The starting design is a nanobody that lays all three CDR loops against a largely helical face of its target, a helicase-associated domain-containing protein from Streptomyces.

Target: MKGSGPFLRGLAALQQYAQREGHVRVPRQWTEHLPTASTGAAGAAEGGGDVSAVRLGVWLSNTRQRRENLTGEQRQALAALGVDWAA

Starting nanobody: QVQLVESGGGLVQPGGSLRLSCAASGFVFFVADMYWVRQAPGKGPEWLSHMQGVTGYTKYTDSVKGRFTISRDNAKNTLYLQMNSLKPDDTAVYYCVAQIIARGLRYYWGQGTQVTVSS

Backbone model:
């Protein structure tokens, strides 16, 4: 998927939230914690353990505000996770 | 109409290799959690491997770790299981399984493909 690490990181956090909660109504101030990336040899987060924090509520709000900049693939991914405005 | 169609099973000698494929349709493939599950006669299902959707993180049960590799080709909507160093105990029906969030978090199963490792 083009458009990079930040989008895919937000999308991964959203997937994790949706799997746990059964919906994607993320509170604006919600922070979601991701497990370690599989590429430890690539020098992902070294300090403080392997959990990454994503400000998911803000990320989703910003993504909605900028939705005209999303690729078709990015929109399809969001819709597949249950994001109504991406459909 | 979620569809998962496994292929690549067959008869193989101990120590041999097979690559299983699972053609997926009816859902957005790369965001789905995908699994390989096998069931030998008279035994319960064994969940062998998991590939997490967006991240692609993989996990394996101890019985296949180091011998089996799950992978995918998102452009072809296809999941793979590379099986090396096969043993008679690997004889089973192998299933591709998907969990799709937008479909109520239920598991969807393929028809299965038979793998027979003859000693």
């Amino acid at each position: 998927m083009k458009g990079s690490g930040p989008f895919l990181r937000g999308l991964a956090a959203l997937q994790q939230y949706a799997q746990r909660e059964g919906h994607v109504r993320v509170p604006r101030q919600w922070t979601e914690h991701l497990p370690t990336a599989s590429t430890g040899a690539a020098g992902a987060a070294e300090g403080g353990g392997d959990v990454s924090a994503v400000r998911l509520g803000v990320w989703l709000s910003n993504t909605r505000q900028r939705r005209e900049n999303l690729t078709g693939e990015q929109r399809q991914a969001l819709a597949a996770l249950g994001v109504d405005w991406a459909a | 109409q979620v569809q998962l169609v496994e292929s690549g099973g067959g008869l193989v000698q101990p120590g041999g290799s097979l690559r299983l494929s699972c053609a997926a349709s009816g859902f957005v493939f790369f965001v789905a959690d995908m699994y390989w599950v096998r069931q030998a006669p008279g035994k319960g299902p064994e969940w062998l491997s998991h590939m997490q959707g967006v991240t692609g993180y993989t996990k394996y049960t101890d019985s296949v770790k180091g011998r089996f590799t799950i992978s995918r080709d998102n452009a072809k909507n296809t999941l793979y299981l590379q099986m090396n160093s096969l043993k008679p105990d690997d004889t089973a029906v192998y299933y591709c399984v998907a969990q799709i969030i937008a479909r109520g978090l239920r598991y969807y199963w393929g028809q299965g493909t038979q793998v027979t490792v003859s000693s």

Residues are numbered sequentially along each chain, not by an antibody scheme. All structures and effects here come from computation, not experiment.

CDR1 reaches across two target helices, one carrying Leu11, Gln15 and Gln19, the other Ala77, Ala80 and Leu81. CDR2 rests on the first helix and extends to a loop at the target's Ala37 and Ser38, while CDR3 touches both helices.

The first swap is Tyr57Gln, replacing the CDR2 ring that lies on the target's Ala37 and Ser38. For this binder, it is predicted to be binding-neutral, and the starting design remains the incumbent. The glutamine only grazes the target's Pro35 and Ala37, and binder Phe30 loses contact with target Leu11. The ring's packing apparently contributes little.

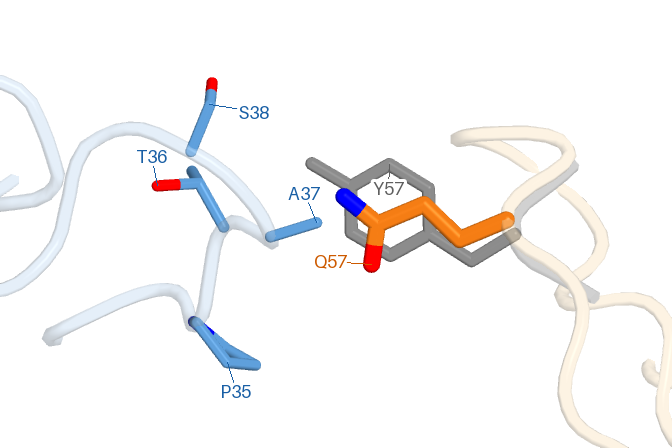
Tyr57Gln beside target residues Pro35 to Ser38, with the old side chain gray, the new one orange and the target's residues blue. These views use one predicted model apiece and draw its polar contacts as dashes; some don't hold up in repeat predictions, and the text doesn't count them.

Gln52Tyr changes a CDR2 residue that just brushes the target's Gln15 and Gln19. Swapped into the incumbent, it does not appreciably alter predicted binding and is not kept. The tyrosine finds no lasting partner, and binder Val31 loses its packing on target Leu81, so the extra aromatic surface seems to go unused.

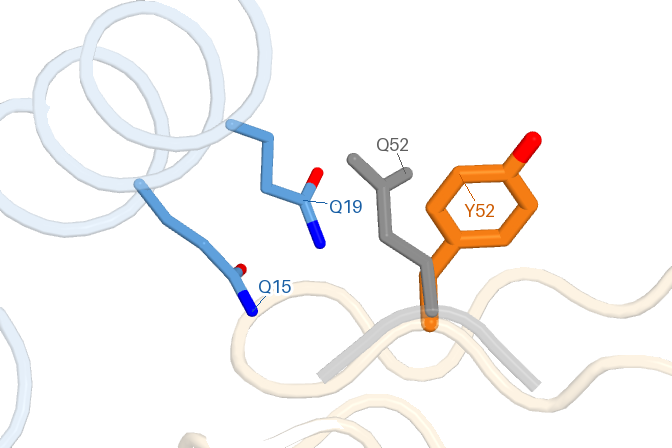
Gln52Tyr with the target's Gln15 and Gln19.

Next door, Gly53Asn adds a side chain where the binder lightly touches the target's Gln15. The modelled interface is plausibly less stable, and the glycine stays. The variant cannot be placed reliably on the target. The turn may need backbone angles that come most easily to glycine, or there may simply be no room.

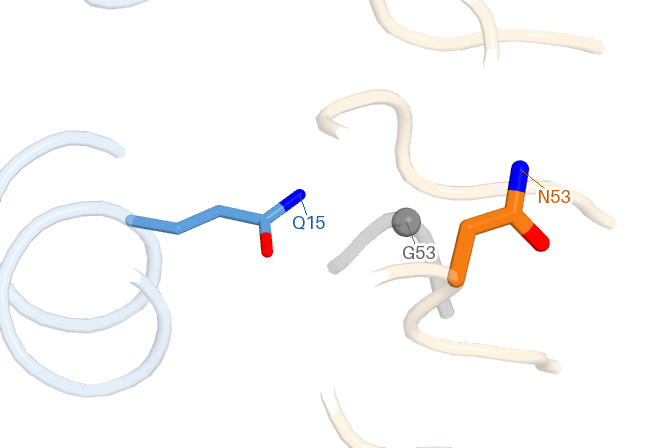
Gly53Asn with the target's Gln15.

Tyr57Arg puts a long, charged side chain in place of the ring on the target's Ala37 and Ser38. The prediction is binding-neutral, so the incumbent stands. Arginine hydrogen-bonds to the backbone of target Pro35, but at this probably solvent-exposed edge, that bond may be worth no more than the packing it replaces.

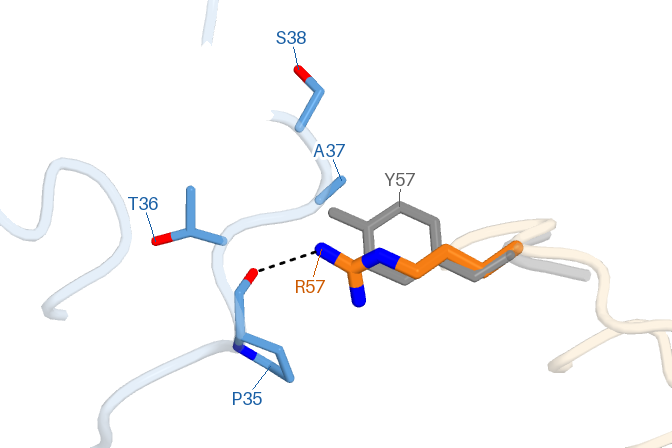
Tyr57Arg beside target residues Pro35 to Ser38.

In CDR1, Asp33Asn neutralizes a side chain that hydrogen-bonds to the target's Gln15 and Gln19. The change boosts predicted binding, and this variant becomes the incumbent. Asparagine keeps the same partners, so the contacts alone do not explain the gain. Both partners are uncharged, and an amide likely pays less than a carboxylate to shed its water beside them, while also being able to donate hydrogen bonds.

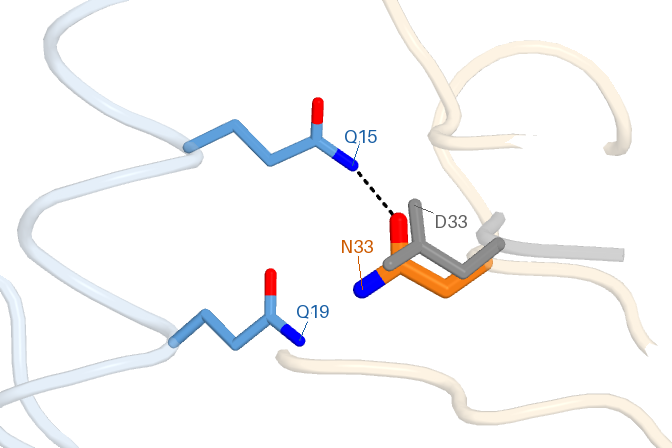
Asp33Asn with the target's Gln15 and Gln19.

Tyr57Leu is made on this new background, where the tyrosine only skims the target's Pro35. The modelled interface is plausibly as stable as before, and the swap is not adopted. Leucine settles against the target's Ala37 and Ser38. With amide, charged and aliphatic replacements all faring like tyrosine, this loop contact looks peripheral.

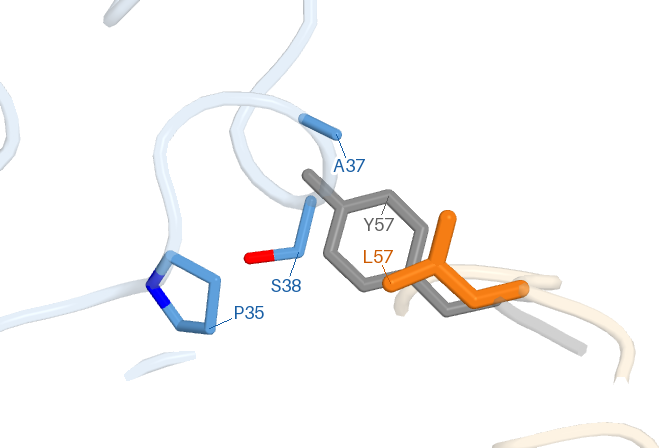
Tyr57Leu with the target's Pro35, Ala37 and Ser38.

Phe30Val shrinks the CDR1 side chain that lies against the target's Met1, Leu11 and Ala77. For this binder, the swap is predicted to hinder binding, and it is dropped. No dependable binding mode emerges. The phenyl ring spans nonpolar residues from both helices, and valine is presumably too short to bridge them.

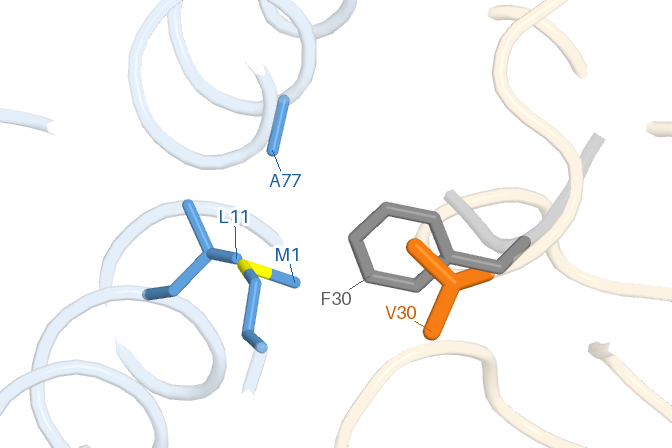
Phe30Val with the target's Met1, Leu11 and Ala77.

Val54Pro alters a CDR2 residue that packs against the target's Leu11, Ala12 and Gln15 and hydrogen-bonds to Gln15 through its backbone. The change impairs predicted binding, so valine is retained. The variant's position on the target is uncertain. Proline lacks a backbone NH and restricts the loop's conformation, either of which could spoil a close fit against the helix.

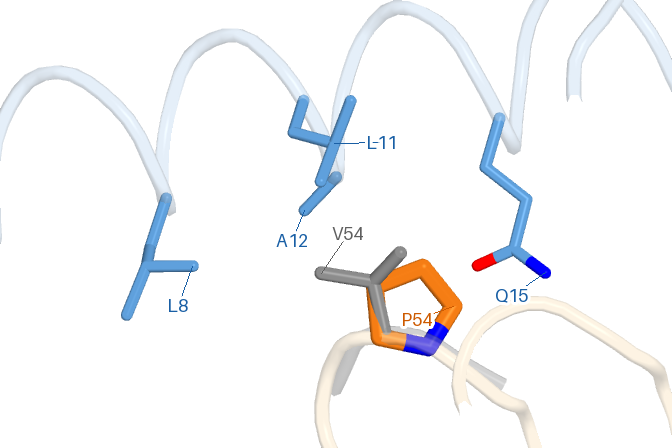
Val54Pro, laid onto the earlier design's pose, with the target's Leu8, Leu11, Ala12 and Gln15.

In CDR3, Leu105Arg replaces a residue in glancing contact with the target's Ala18, Gln19 and Gly22. The computed interface is plausibly more stable, and the variant takes over as incumbent. Arginine packs along the target's Gln19 and Gly22 and hydrogen-bonds to the Gln19 backbone, although binder Ile101 loses contact with target Leu81. The helix ends here, and the exposed carbonyls of a helix's last turn are natural partners for a positively charged donor, which probably accounts for the gain.

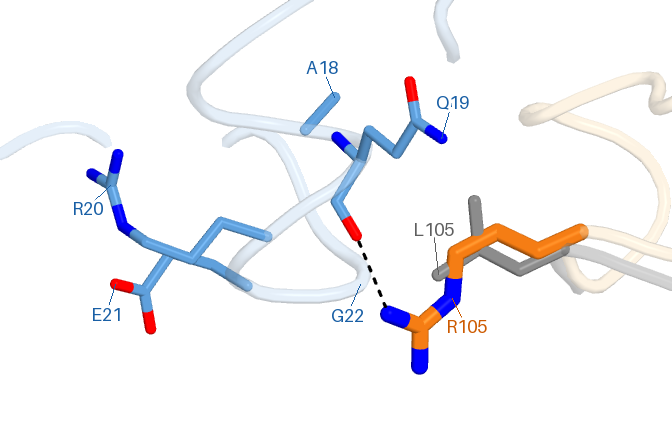
Leu105Arg beside target residues Ala18 to Gly22.

Arg105Lys keeps the positive charge but changes the group that bonds to the target's Gln19 backbone and lies on Gln19 and Gly22. For this binder, lysine is expected to hinder binding, and arginine stays. The hydrogen bond survives, but the packing does not. Charge and a donor thus seem insufficient, and the broad, flat guanidinium probably matters too.

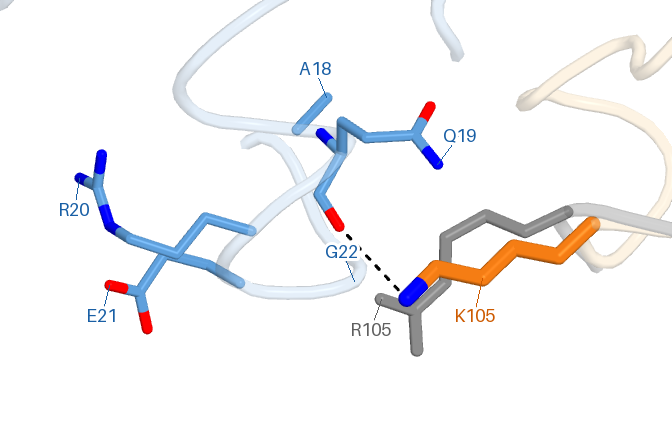
Arg105Lys beside target residues Ala18 to Gly22.

Val54Met lengthens the side chain that sits on the target's Leu11, Ala12 and Gln15. Swapped into the incumbent, it severely impairs predicted binding and is discarded. The complex has no well-defined arrangement. Methionine keeps the backbone NH that proline lacked, so taken together the swaps suggest that this site needs both a compact side chain and an undisturbed backbone.

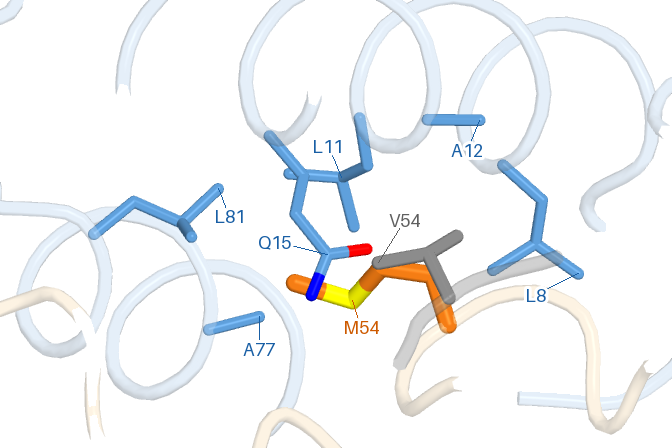
Val54Met with the target's Leu8, Leu11, Ala12, Gln15, Ala77 and Leu81.

Ile101Val trims a methyl group from the CDR3 residue resting on the target's Gln15, Ala18 and Gln19. The modelled interface is plausibly less stable, and isoleucine is kept. Valine still touches the target's Ala18 and Gln19 but no longer reaches Gln15, and binder Ala102 stops packing on target Ala80. Isoleucine's extra length appears to fill the space and help seat the loop.

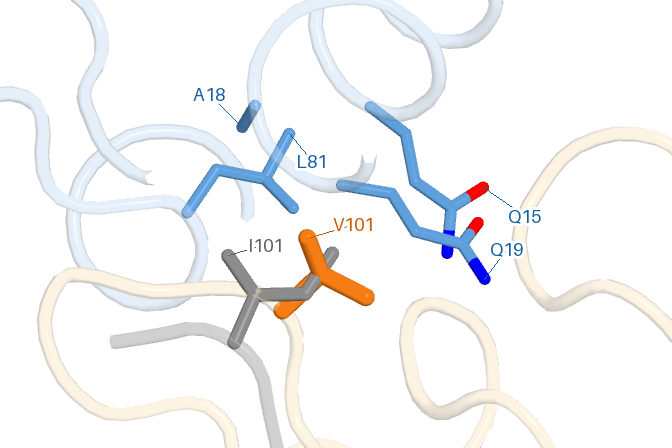
Ile101Val with the target's Gln15, Ala18, Gln19 and Leu81.

Val31Tyr introduces a ring where CDR1 packs against the target's Ala77 and Leu81 and makes a backbone hydrogen bond to Gln15. It is predicted to hinder binding greatly, leaving the incumbent in place. No convincing docked structure results. Valine sits between the two helices, where a tyrosine likely cannot fit without pushing the loop away.

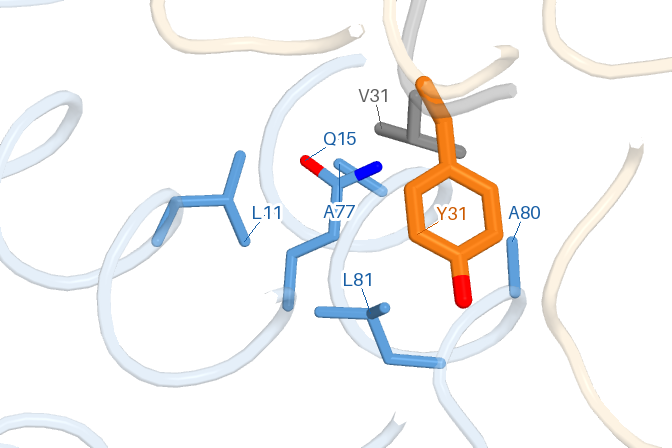
Val31Tyr with the target's Leu11, Gln15, Ala77, Ala80 and Leu81.

Val28Leu extends the CDR1 side chain lying on the target's Gln76 and Ala80. The change impairs predicted binding and is not carried forward. Leucine keeps those contacts and adds the target's Ala77, so the contacts do not account for the loss. Valine's beta-branching may suit the loop's shape better.

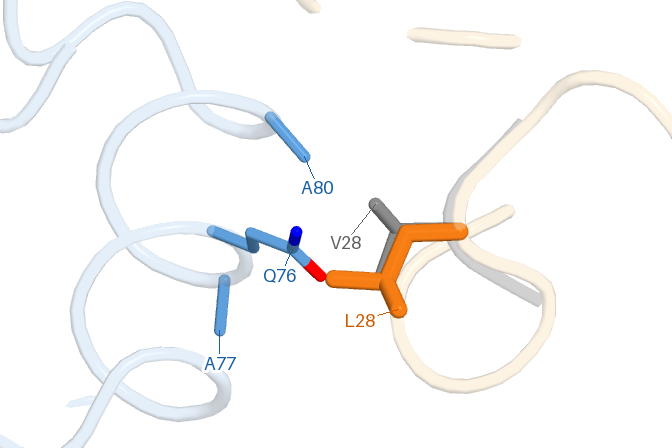
Val28Leu with the target's Gln76, Ala77 and Ala80.

Ala102Trp enlarges a CDR3 residue that, in the incumbent, packs on the target's Ala80 and shares a backbone-to-backbone hydrogen bond with it. The modelled interface is plausibly far less stable, and the swap is set aside. Tryptophan makes no persistent contact with the target. Backbone pairing requires the chains to come close, which the bulky indole probably prevents.

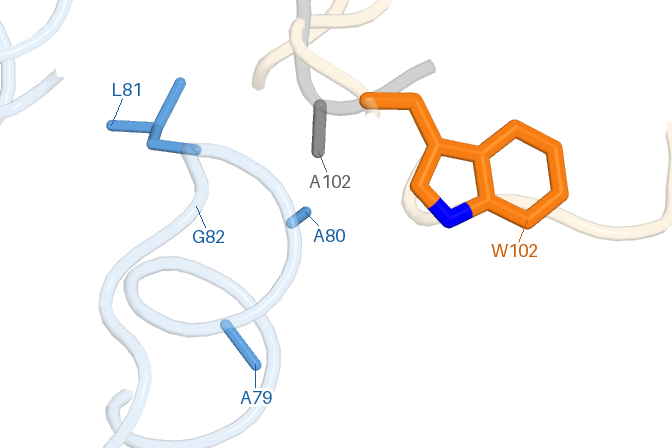
Ala102Trp beside target residues Ala79 to Gly82.

Val31Leu is a modest, nonpolar enlargement of the residue that touches the target's Ala77 and Leu81 and bonds to Gln15 through its backbone. For this binder, it is predicted to hinder binding greatly, so valine remains. As with tyrosine, the variant finds no reliable placement. Hydrophobicity alone is apparently not enough, and the site seems closely matched to valine's size and branching.

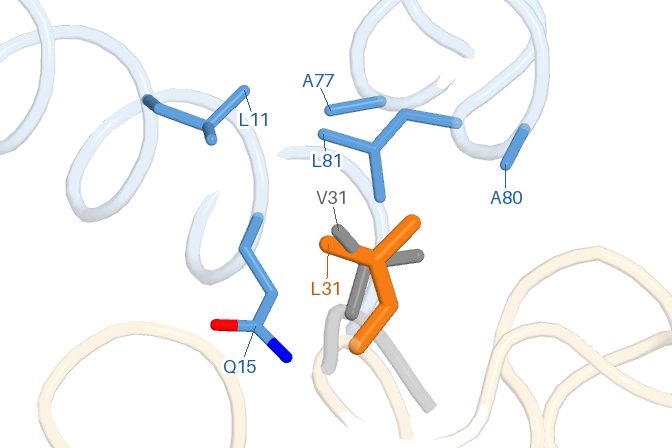
Val31Leu with the target's Leu11, Gln15, Ala77, Ala80 and Leu81.

Ala32Gln puts a longer, polar side chain at a CDR1 position that only brushes the target's Gln15. It strongly boosts predicted binding, and the variant becomes the incumbent. The glutamine itself merely grazes the target's Gln15 and Ala80, and the changes appear elsewhere. Binder Gln52 now hydrogen-bonds to target Gln16, Ile101 regains target Leu81, and Arg105 adds a bond to the backbone of target Arg20. Meanwhile, binder Asn33 loses its hydrogen bond to target Gln19, and Ala102 its packing on target Ala80. The benefit is probably indirect, perhaps through a reseating of the loops, though these contacts do not establish how.

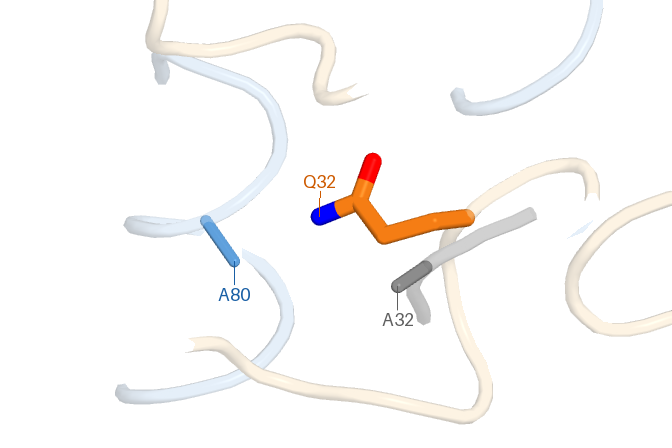
Ala32Gln with the target's Ala80.

This variant, Ala32Gln/Asp33Asn/Leu105Arg, is the best design of the run. It is predicted to bind far better than the start, with a confidently modelled interface in which binder Gln99 also hydrogen-bonds to target Gln19.

Final nanobody: QVQLVESGGGLVQPGGSLRLSCAASGFVFFVQNMYWVRQAPGKGPEWLSHMQGVTGYTKYTDSVKGRFTISRDNAKNTLYLQMNSLKPDDTAVYYCVAQIIARGRRYYWGQGTQVTVSS

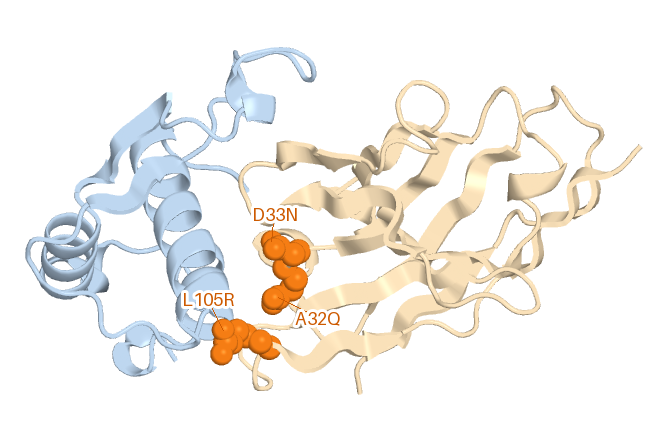
The whole final complex, with the target pale blue, the binder pale orange and the side chains that differ from the start as orange spheres.

The predictions favor a binder that covers the target's Leu11, Ala12, Ala18, Ala77, Ala80 and Leu81 with closely fitted nonpolar side chains: a ring at binder position 30, valines at 28, 31 and 54, and isoleucine at 101. For the target's Gln15, Gln16 and Gln19, the preferred design offers neutral amides, notably asparagine over aspartate at binder position 33. Arginine at 105 suits the exposed backbone at the end of that helix better than leucine or lysine, and glutamine at 32 seems to support the interface indirectly. Binder position 57 tolerates varied chemistry with little to gain. The changes to avoid, by these predictions, are added bulk at binder positions 28, 31, 53, 54 and 102, proline at 54, and shorter side chains at 30 and 101.